Client: The target is a dihydrofolate reductase family protein from Micrococcales: MAALVYVNNMSLDGFIEDPSGAPDFFPVDEEVFASHTELLEGASTFLYGRRLYEAMAVWETDPALAAQSAPMARFAAAWQAADKIVCSRTLTTVPTVRTRIEPCFDPAAVRELKAMADGPIIIGGADLAAQALDAGLVDECLLYIVPVH

My starting antibody Fv, numbered sequentially along each chain, is: VH: EVQLQESGPSLVKPSQTLSLTCSVTGDSVASGHWSWIRKFPGNKLEYMGYISYSGSTKYHPSLKSRISITRDTSKNQYYLQLNSVTTEDTATYYCASSGGDVWGAGTTVTVSS VL: DIVLTQSPATLSVTPGDSVSLSCRASQSVYDDLHWYQQKSHESPRLLIKYATRLQSGIPSRFSGSGSGTDFTLSINSVETEDFGMYFCQQDDGFPLTFGGGTKLEIK

Backbone model:
Amino acid sequence: MAALVYVNNMSLDGFIEDPSGAPDFFPVDEEVFASHTELLEGASTFLYGRRLYEAMAVWETDPALAAQSAPMARFAAAWQAADKIVCSRTLTTVPTVRTRIEPCFDPAAVRELKAMADGPIIIGGADLAAQALDAGLVDECLLYIVPVH
Amino acid sequence: EVQLQESGPSLVKPSQTLSLTCSVTGDSVASGHWSWIRKFPGNKLEYMGYISYSGSTKYHPSLKSRISITRDTSKNQYYLQLNSVTTEDTATYYCASSGGDVWGAGTTVTVSS
Amino acid sequence: DIVLTQSPATLSVTPGDSVSLSCRASQSVYDDLHWYQQKSHESPRLLIKYATRLQSGIPSRFSGSGSGTDFTLSINSVETEDFGMYFCQQDDGFPLTFGGGTKLEIK
């Protein structure tokens, strides 16, 4: 059974809450950025709410972001390679490959995903993580402490 | 093209059960996320609840004790059942798709003795 | 429940006027705010998703702006087919809620 890993919003949200500020975000700590990249490279699937998904989708939809540096190119490649599941009642289309929309968090579907996945499933977003915790599905929580911008 | 059509009674007596059908064409009810919304006299809209493609439901808290949303995938229909109606349940009832991009024409239901 | 307050309740305009309709949320809904039009004897029609995203088939004279708690639907050069009710709706929190509506009527 694959692990369902909650990654704390502060570290991922800090990367993506200001798409125009990506350069400001990355000079803070190269080792933290490399650690996040390795986490994504190890994962089979990302499970997102709509807002976090759209914030992260720039790593595929904005080639200029990835082109800023080799570490950013590596992060973008890692993000693009995983399957993405977006939980949203109102989103109907997505601009990224390997991405599907589910209308809600479904514990039975997530248990099935854990049984079949070839690597860790990363869940992001506090609301979605709370639902997974209530269902007893979260195996690990990774806390990353990033300076507030 | 996806189309939705409500059907059911236009008059229901207090304390009875209101039952409505939404017929779906141009898409499978088993592959979508479907809602019931009602519009009261005075133009107030209320989101009543939904049924997902997996059959999971979620209801407005004020209705939870008396609402049921179900479906029949073989007929490509989904249903609203509202128990113990009062005159305050008089409204136009709509079925609608996920995302709000397709709505039925609406059916007006009056609850009156 | 998240309360959406729309103003004005009624707006009387001459075709060709430009107008703005307000929707205020009782707490932040981020950009999870949508706009619907409902003309007489019709079902609601989705105009704008996520505060600013004009839906396919909606005339470009419609636009949306705002985030957080304050949102605006703008109509540049109102046409006679635009009169009717306009509703905002949020899907940040459950239950999903609608505003009370603004009636746009031809003067």

Where does it sit?

Consultant: Over the target's helical R50, R51 and E54, its loop from R89 to L91, and nearby E102 and P103. The light chain faces the helix, and both chains reach the loop. Every structure and binding effect here is a computed, presumably reasonable guess, not a measurement.

Client: What does light R53M with light L96H do?

Consultant: The mutant comes out far behind in the prediction. In the template, our best design so far, light R53 pairs with target E54, though near the like-charged target R50, and light L96 rests against target R89. Methionine cannot form that salt bridge, and histidine is more polar than leucine. With no reliable pose for the mutant, either could be responsible.

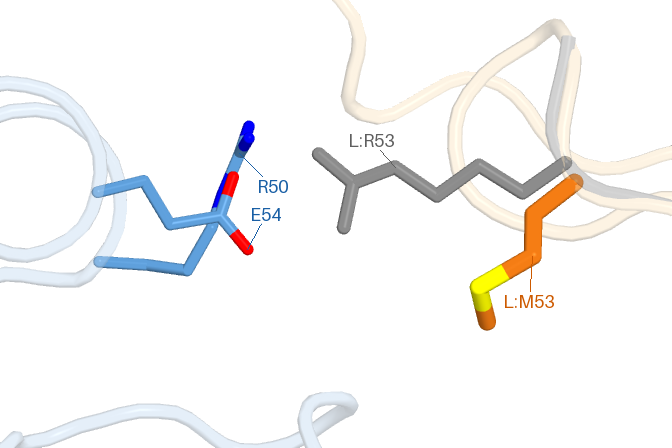
Light R53M overlaid on the template's pose near target R50 and E54, with the old side chain gray, the new orange and target residues blue. Dashes in these pictures mark polar contacts in a single prediction; only those that persist from model to model count as bonds in the text.

Client: And light D31G with light D91N?

Consultant: Predicted binding is much weaker. Light D31 forms a salt bridge with target R50, while light D91 hydrogen-bonds to target T90 and, through backbone, R89. The mutant's placement is uncertain, but removing two acids beside these arginines plausibly costs attraction.

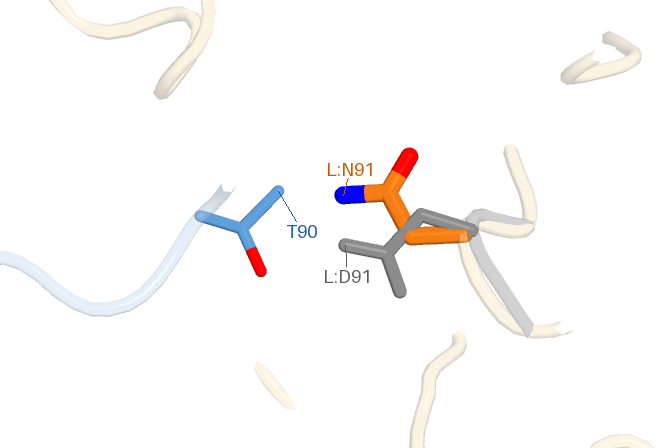
Light D91N overlaid on the template's pose beside target T90.

Client: How about light H34Y, in CDR-L1?

Consultant: Predicted binding is essentially unchanged, so the template stays. Histidine only grazes target T90, whereas the longer tyrosine presses against it and makes a hydrogen bond. Light D91 also gains a salt bridge with target R89. The added contacts don't explain the flat result.

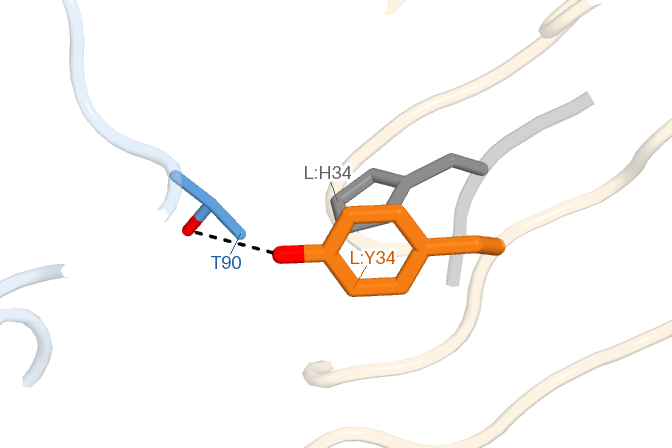
Light H34Y beside target T90.

Client: What about light Y50N?

Consultant: It is predicted to weaken binding sharply. This CDR-L2 tyrosine lies against target R50, T90 and L91, hydrogen-bonding to T90 and the L91 backbone. The mutant has no dependable pose; asparagine probably lacks the reach and broad face to span helix and loop.

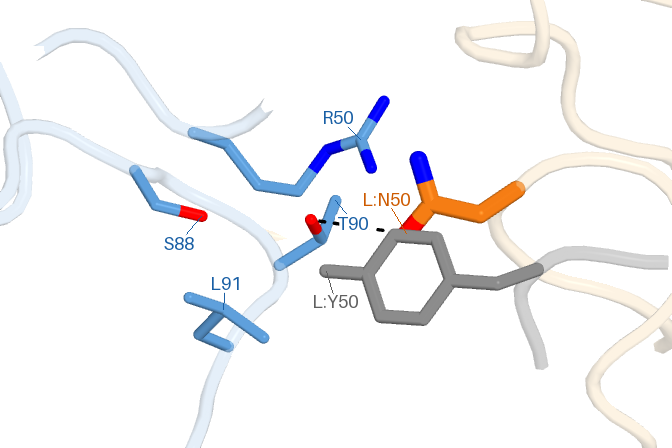
Light Y50N among target R50, S88, T90 and L91.

Client: And light D32V?

Consultant: That falls far behind in the prediction. The CDR-L1 aspartate pairs with both target R50 and R51. Valine can neither balance their charge nor accept their hydrogen bonds, which may be why no clear binding arrangement emerges.

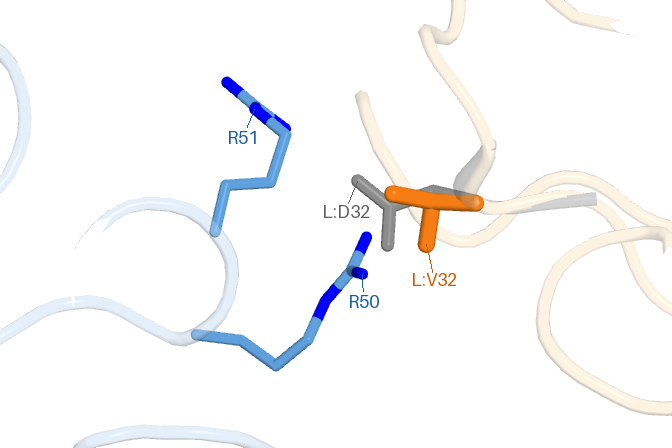
Light D32V overlaid on the template's pose near target R50 and R51.

Client: What happens with heavy S98W and light D92W?

Consultant: Predicted binding is far weaker. Heavy S98, in CDR-H3, just brushes target R89, and light D92, in CDR-L3, forms a salt bridge with target R51. Losing that charge or crowding from either tryptophan might matter, but the new contacts are unresolved.

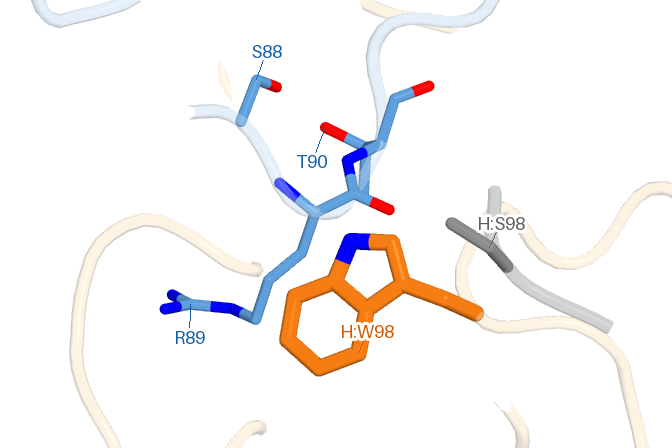
Heavy S98W overlaid on the template's pose near target S88, R89 and T90.

Client: Heavy H33S with light Y50D?

Consultant: Together they are predicted to weaken binding greatly. Heavy H33, in CDR-H1, leans on target R89 and P103, and light Y50 spans helix and loop. Both rings give way to small side chains, probably sacrificing packing, though the mutant cannot be placed reliably.

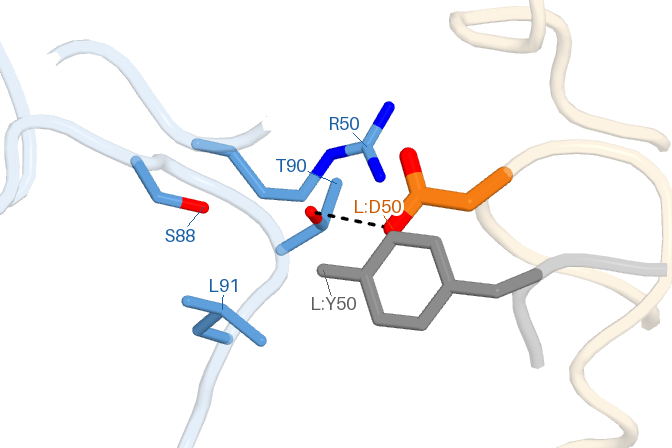
Light Y50D among target R50, S88, T90 and L91.

Client: What about light K49H, in the framework?

Consultant: It comes out far ahead in the prediction and becomes the template. Lysine touches target T90 and hydrogen-bonds to its backbone; histidine also packs and bonds there. A compact, mostly neutral ring may suit this arginine-rich surface better than another positive charge. Meanwhile, light Y50 loses its bond to target T90 and heavy Y53 leaves target E102, so the interface seems to resettle.

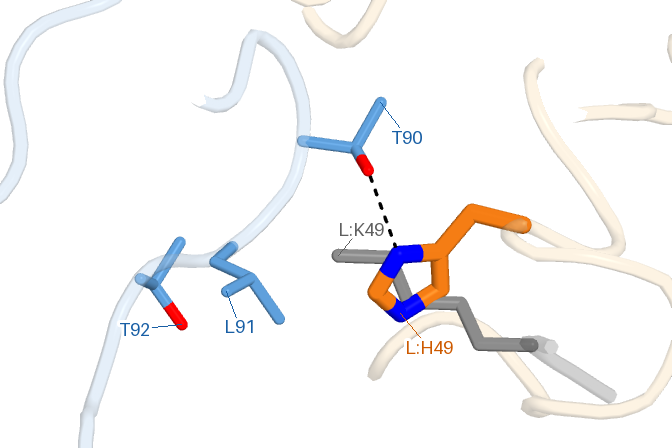
Light K49H beside target T90, L91 and T92.

Client: And light L96V?

Consultant: Predicted binding is much weaker. This CDR-L3 leucine lies against target R89 in the starting design. Shorter valine might leave a gap, though without a trustworthy pose that remains an inference.

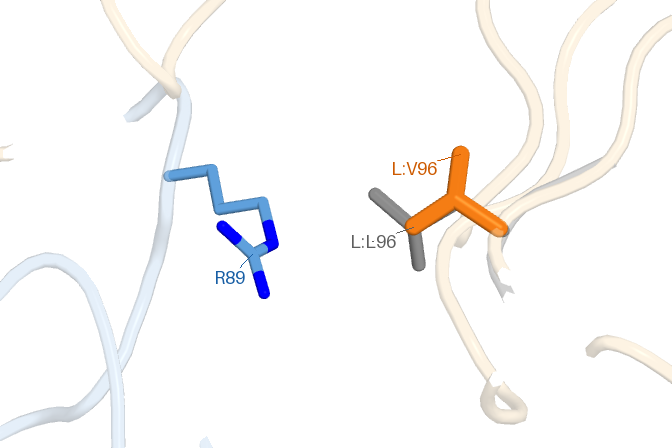
Light L96V overlaid on the template's pose beside target R89.

Client: How do heavy Y50W and heavy Y53R fare?

Consultant: The pair is predicted to strengthen binding and is carried forward. Both sit in CDR-H2. Tryptophan keeps the contact that heavy Y50 now has with target C104, while heavy position 53 trades packing on target A109 for a salt bridge with target E102. Heavy Y47 also gains a hydrogen bond to target R89. The charge pairing looks helpful, but neither edit is tested alone.

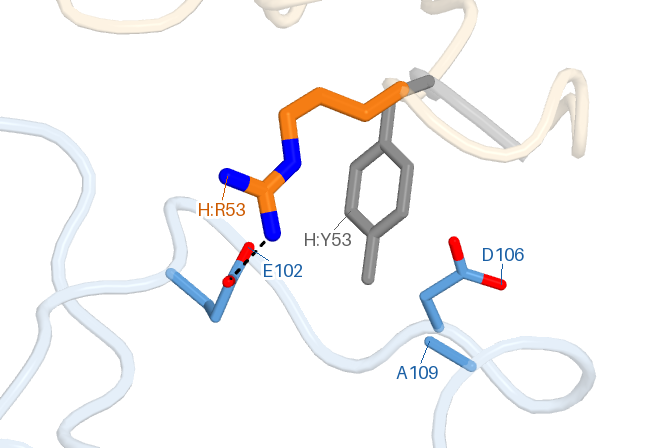
Heavy Y53R near target E102, D106 and A109.

Client: What about heavy S56W with light Y50W?

Consultant: This mutant lands far behind in the prediction. Heavy S56 hydrogen-bonds to target D106; light Y50 now bonds to target S88 and lies against R50 and L91. Both edits exchange a hydroxyl for bulk, which may fit poorly, but no convincing pose shows how.

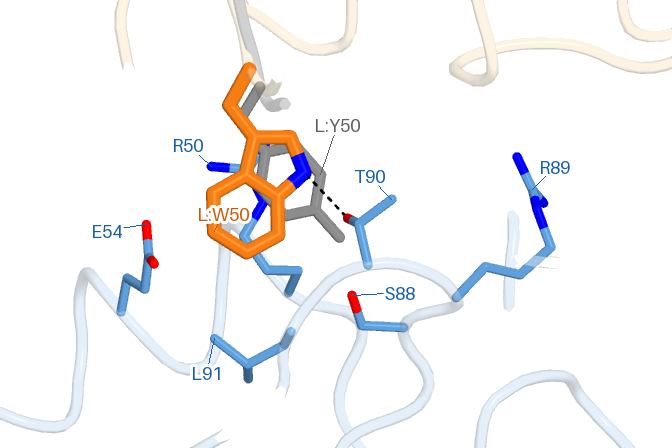
Light Y50W near target R50, E54, S88, R89, T90 and L91.

Client: And heavy S54A with light D31E?

Consultant: Predicted binding is far weaker. Heavy S54 hydrogen-bonds to target D106, whereas alanine merely skims D106, A108 and A109. Light E31 keeps the salt bridge with target R50, and heavy Y47 loses its bond to target R89. I suspect the missing hydroxyl, though the longer acid could contribute.

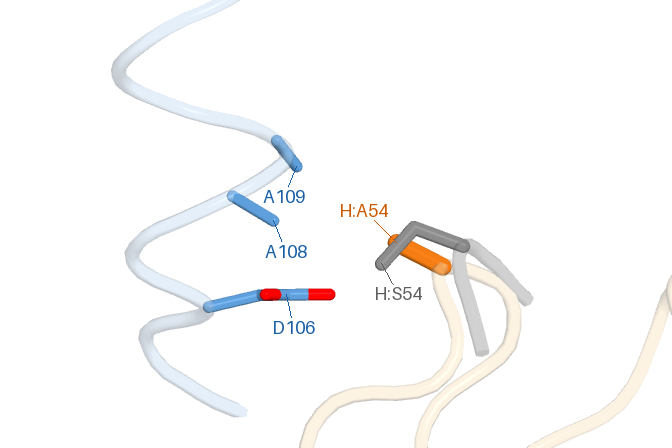
Heavy S54A near target D106, A108 and A109.

Client: Heavy S98N with light H49K?

Consultant: They are predicted to weaken binding markedly. Asparagine keeps the serine's backbone-mediated bond with target R89 and adds packing, while lysine returns to the target T90 backbone. Despite some gains nearby, heavy S52 loses its bond to target D106, light Y50 its bond to target S88, and light D92 its salt bridge with target R51. That fits the earlier preference for histidine, without clearing the asparagine.

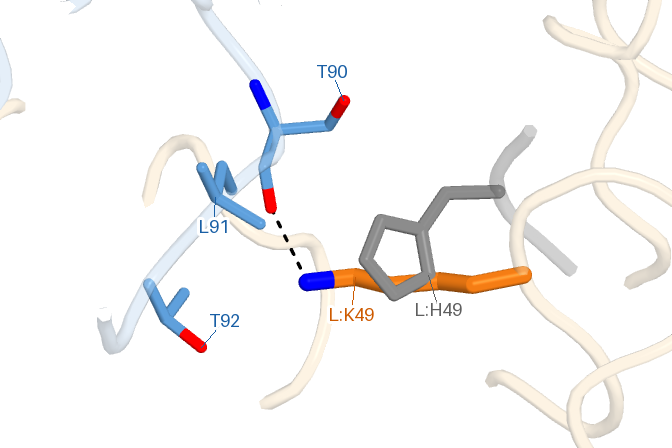
Light H49K beside target T90, L91 and T92.

Client: What do heavy S54T and heavy S98F do?

Consultant: Predicted binding is stronger, making this the template. Threonine keeps the serine's bond to target D106 and adds packing against D106, A108 and A109. Phenylalanine preserves the backbone-mediated bond with target R89 and nestles against R89, P103 and C104. Heavy G99 gains a similar bond to target R89, while heavy Y47 lets go of it. Both edits plausibly fill space while preserving polar contacts, so the credit cannot be divided.

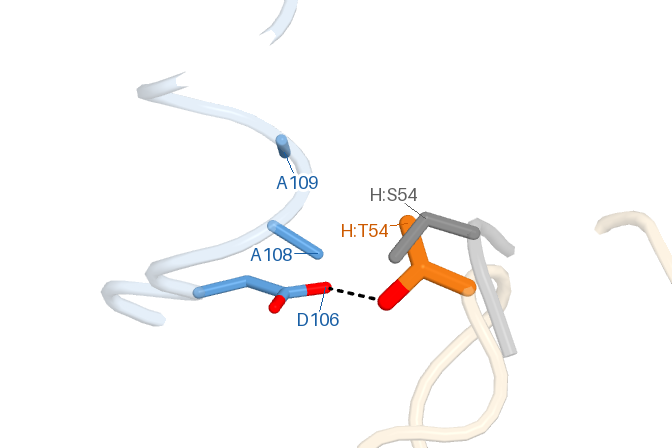
Heavy S54T near target D106, A108 and A109.

Client: And light D31Y?

Consultant: It comes out far behind in the prediction. Aspartate forms a salt bridge with target R50, which tyrosine hardly reaches. A ring seems a poor substitute for that charge.

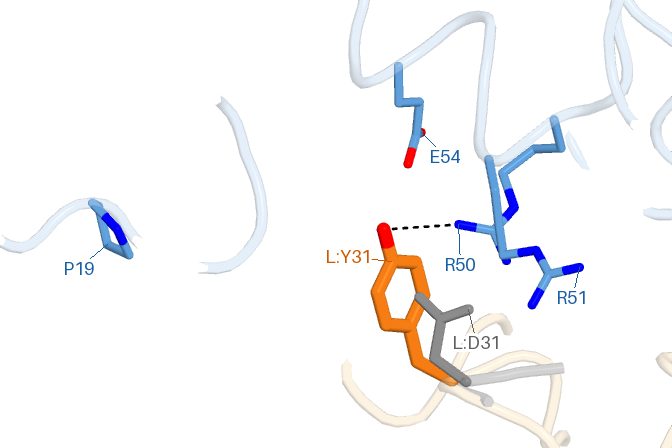
Light D31Y near target P19, R50, R51 and E54.

Client: Which design is best overall?

Consultant: The one carrying light K49H and heavy Y50W, Y53R, S54T and S98F, with predicted binding far stronger than at the start: VH: EVQLQESGPSLVKPSQTLSLTCSVTGDSVASGHWSWIRKFPGNKLEYMGWISRTGSTKYHPSLKSRISITRDTSKNQYYLQLNSVTTEDTATYYCASFGGDVWGAGTTVTVSS VL: DIVLTQSPATLSVTPGDSVSLSCRASQSVYDDLHWYQQKSHESPRLLIHYATRLQSGIPSRFSGSGSGTDFTLSINSVETEDFGMYFCQQDDGFPLTFGGGTKLEIK

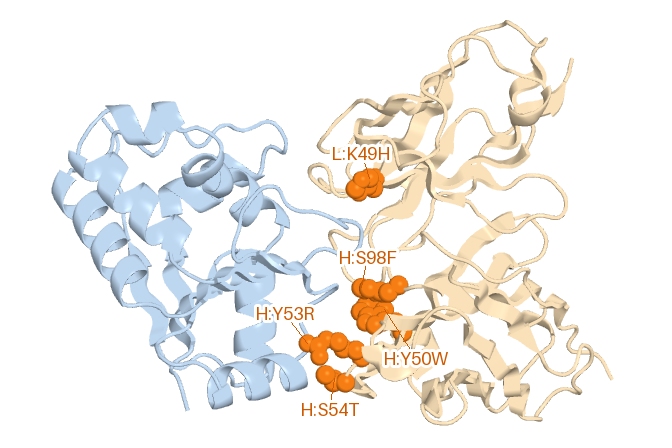
The final complex, with the target pale blue, the binder pale orange and changed side chains as orange spheres.

Client: So what does this target want?

Consultant: The predictions favor aspartates at light 31 and 32 facing target R50 and R51, with light D92 and D91 also meeting target R51 and R89. Along the target's S88 to L91 loop, they favor histidine at light 49 and tyrosine at light 50, with leucine kept at light 96.

On the heavy chain, where the evidence comes from paired edits, they favor small hydroxyl side chains at 54 and 56 for target D106, arginine at 53 for target E102, and rings at 33, 50 and 98 around target P103 and C104.

They argue against neutralizing the light-chain acids, shrinking light Y50 or L96, or restoring lysine at light 49. Added bulk looks most promising where it preserves existing hydrogen bonds and salt bridges.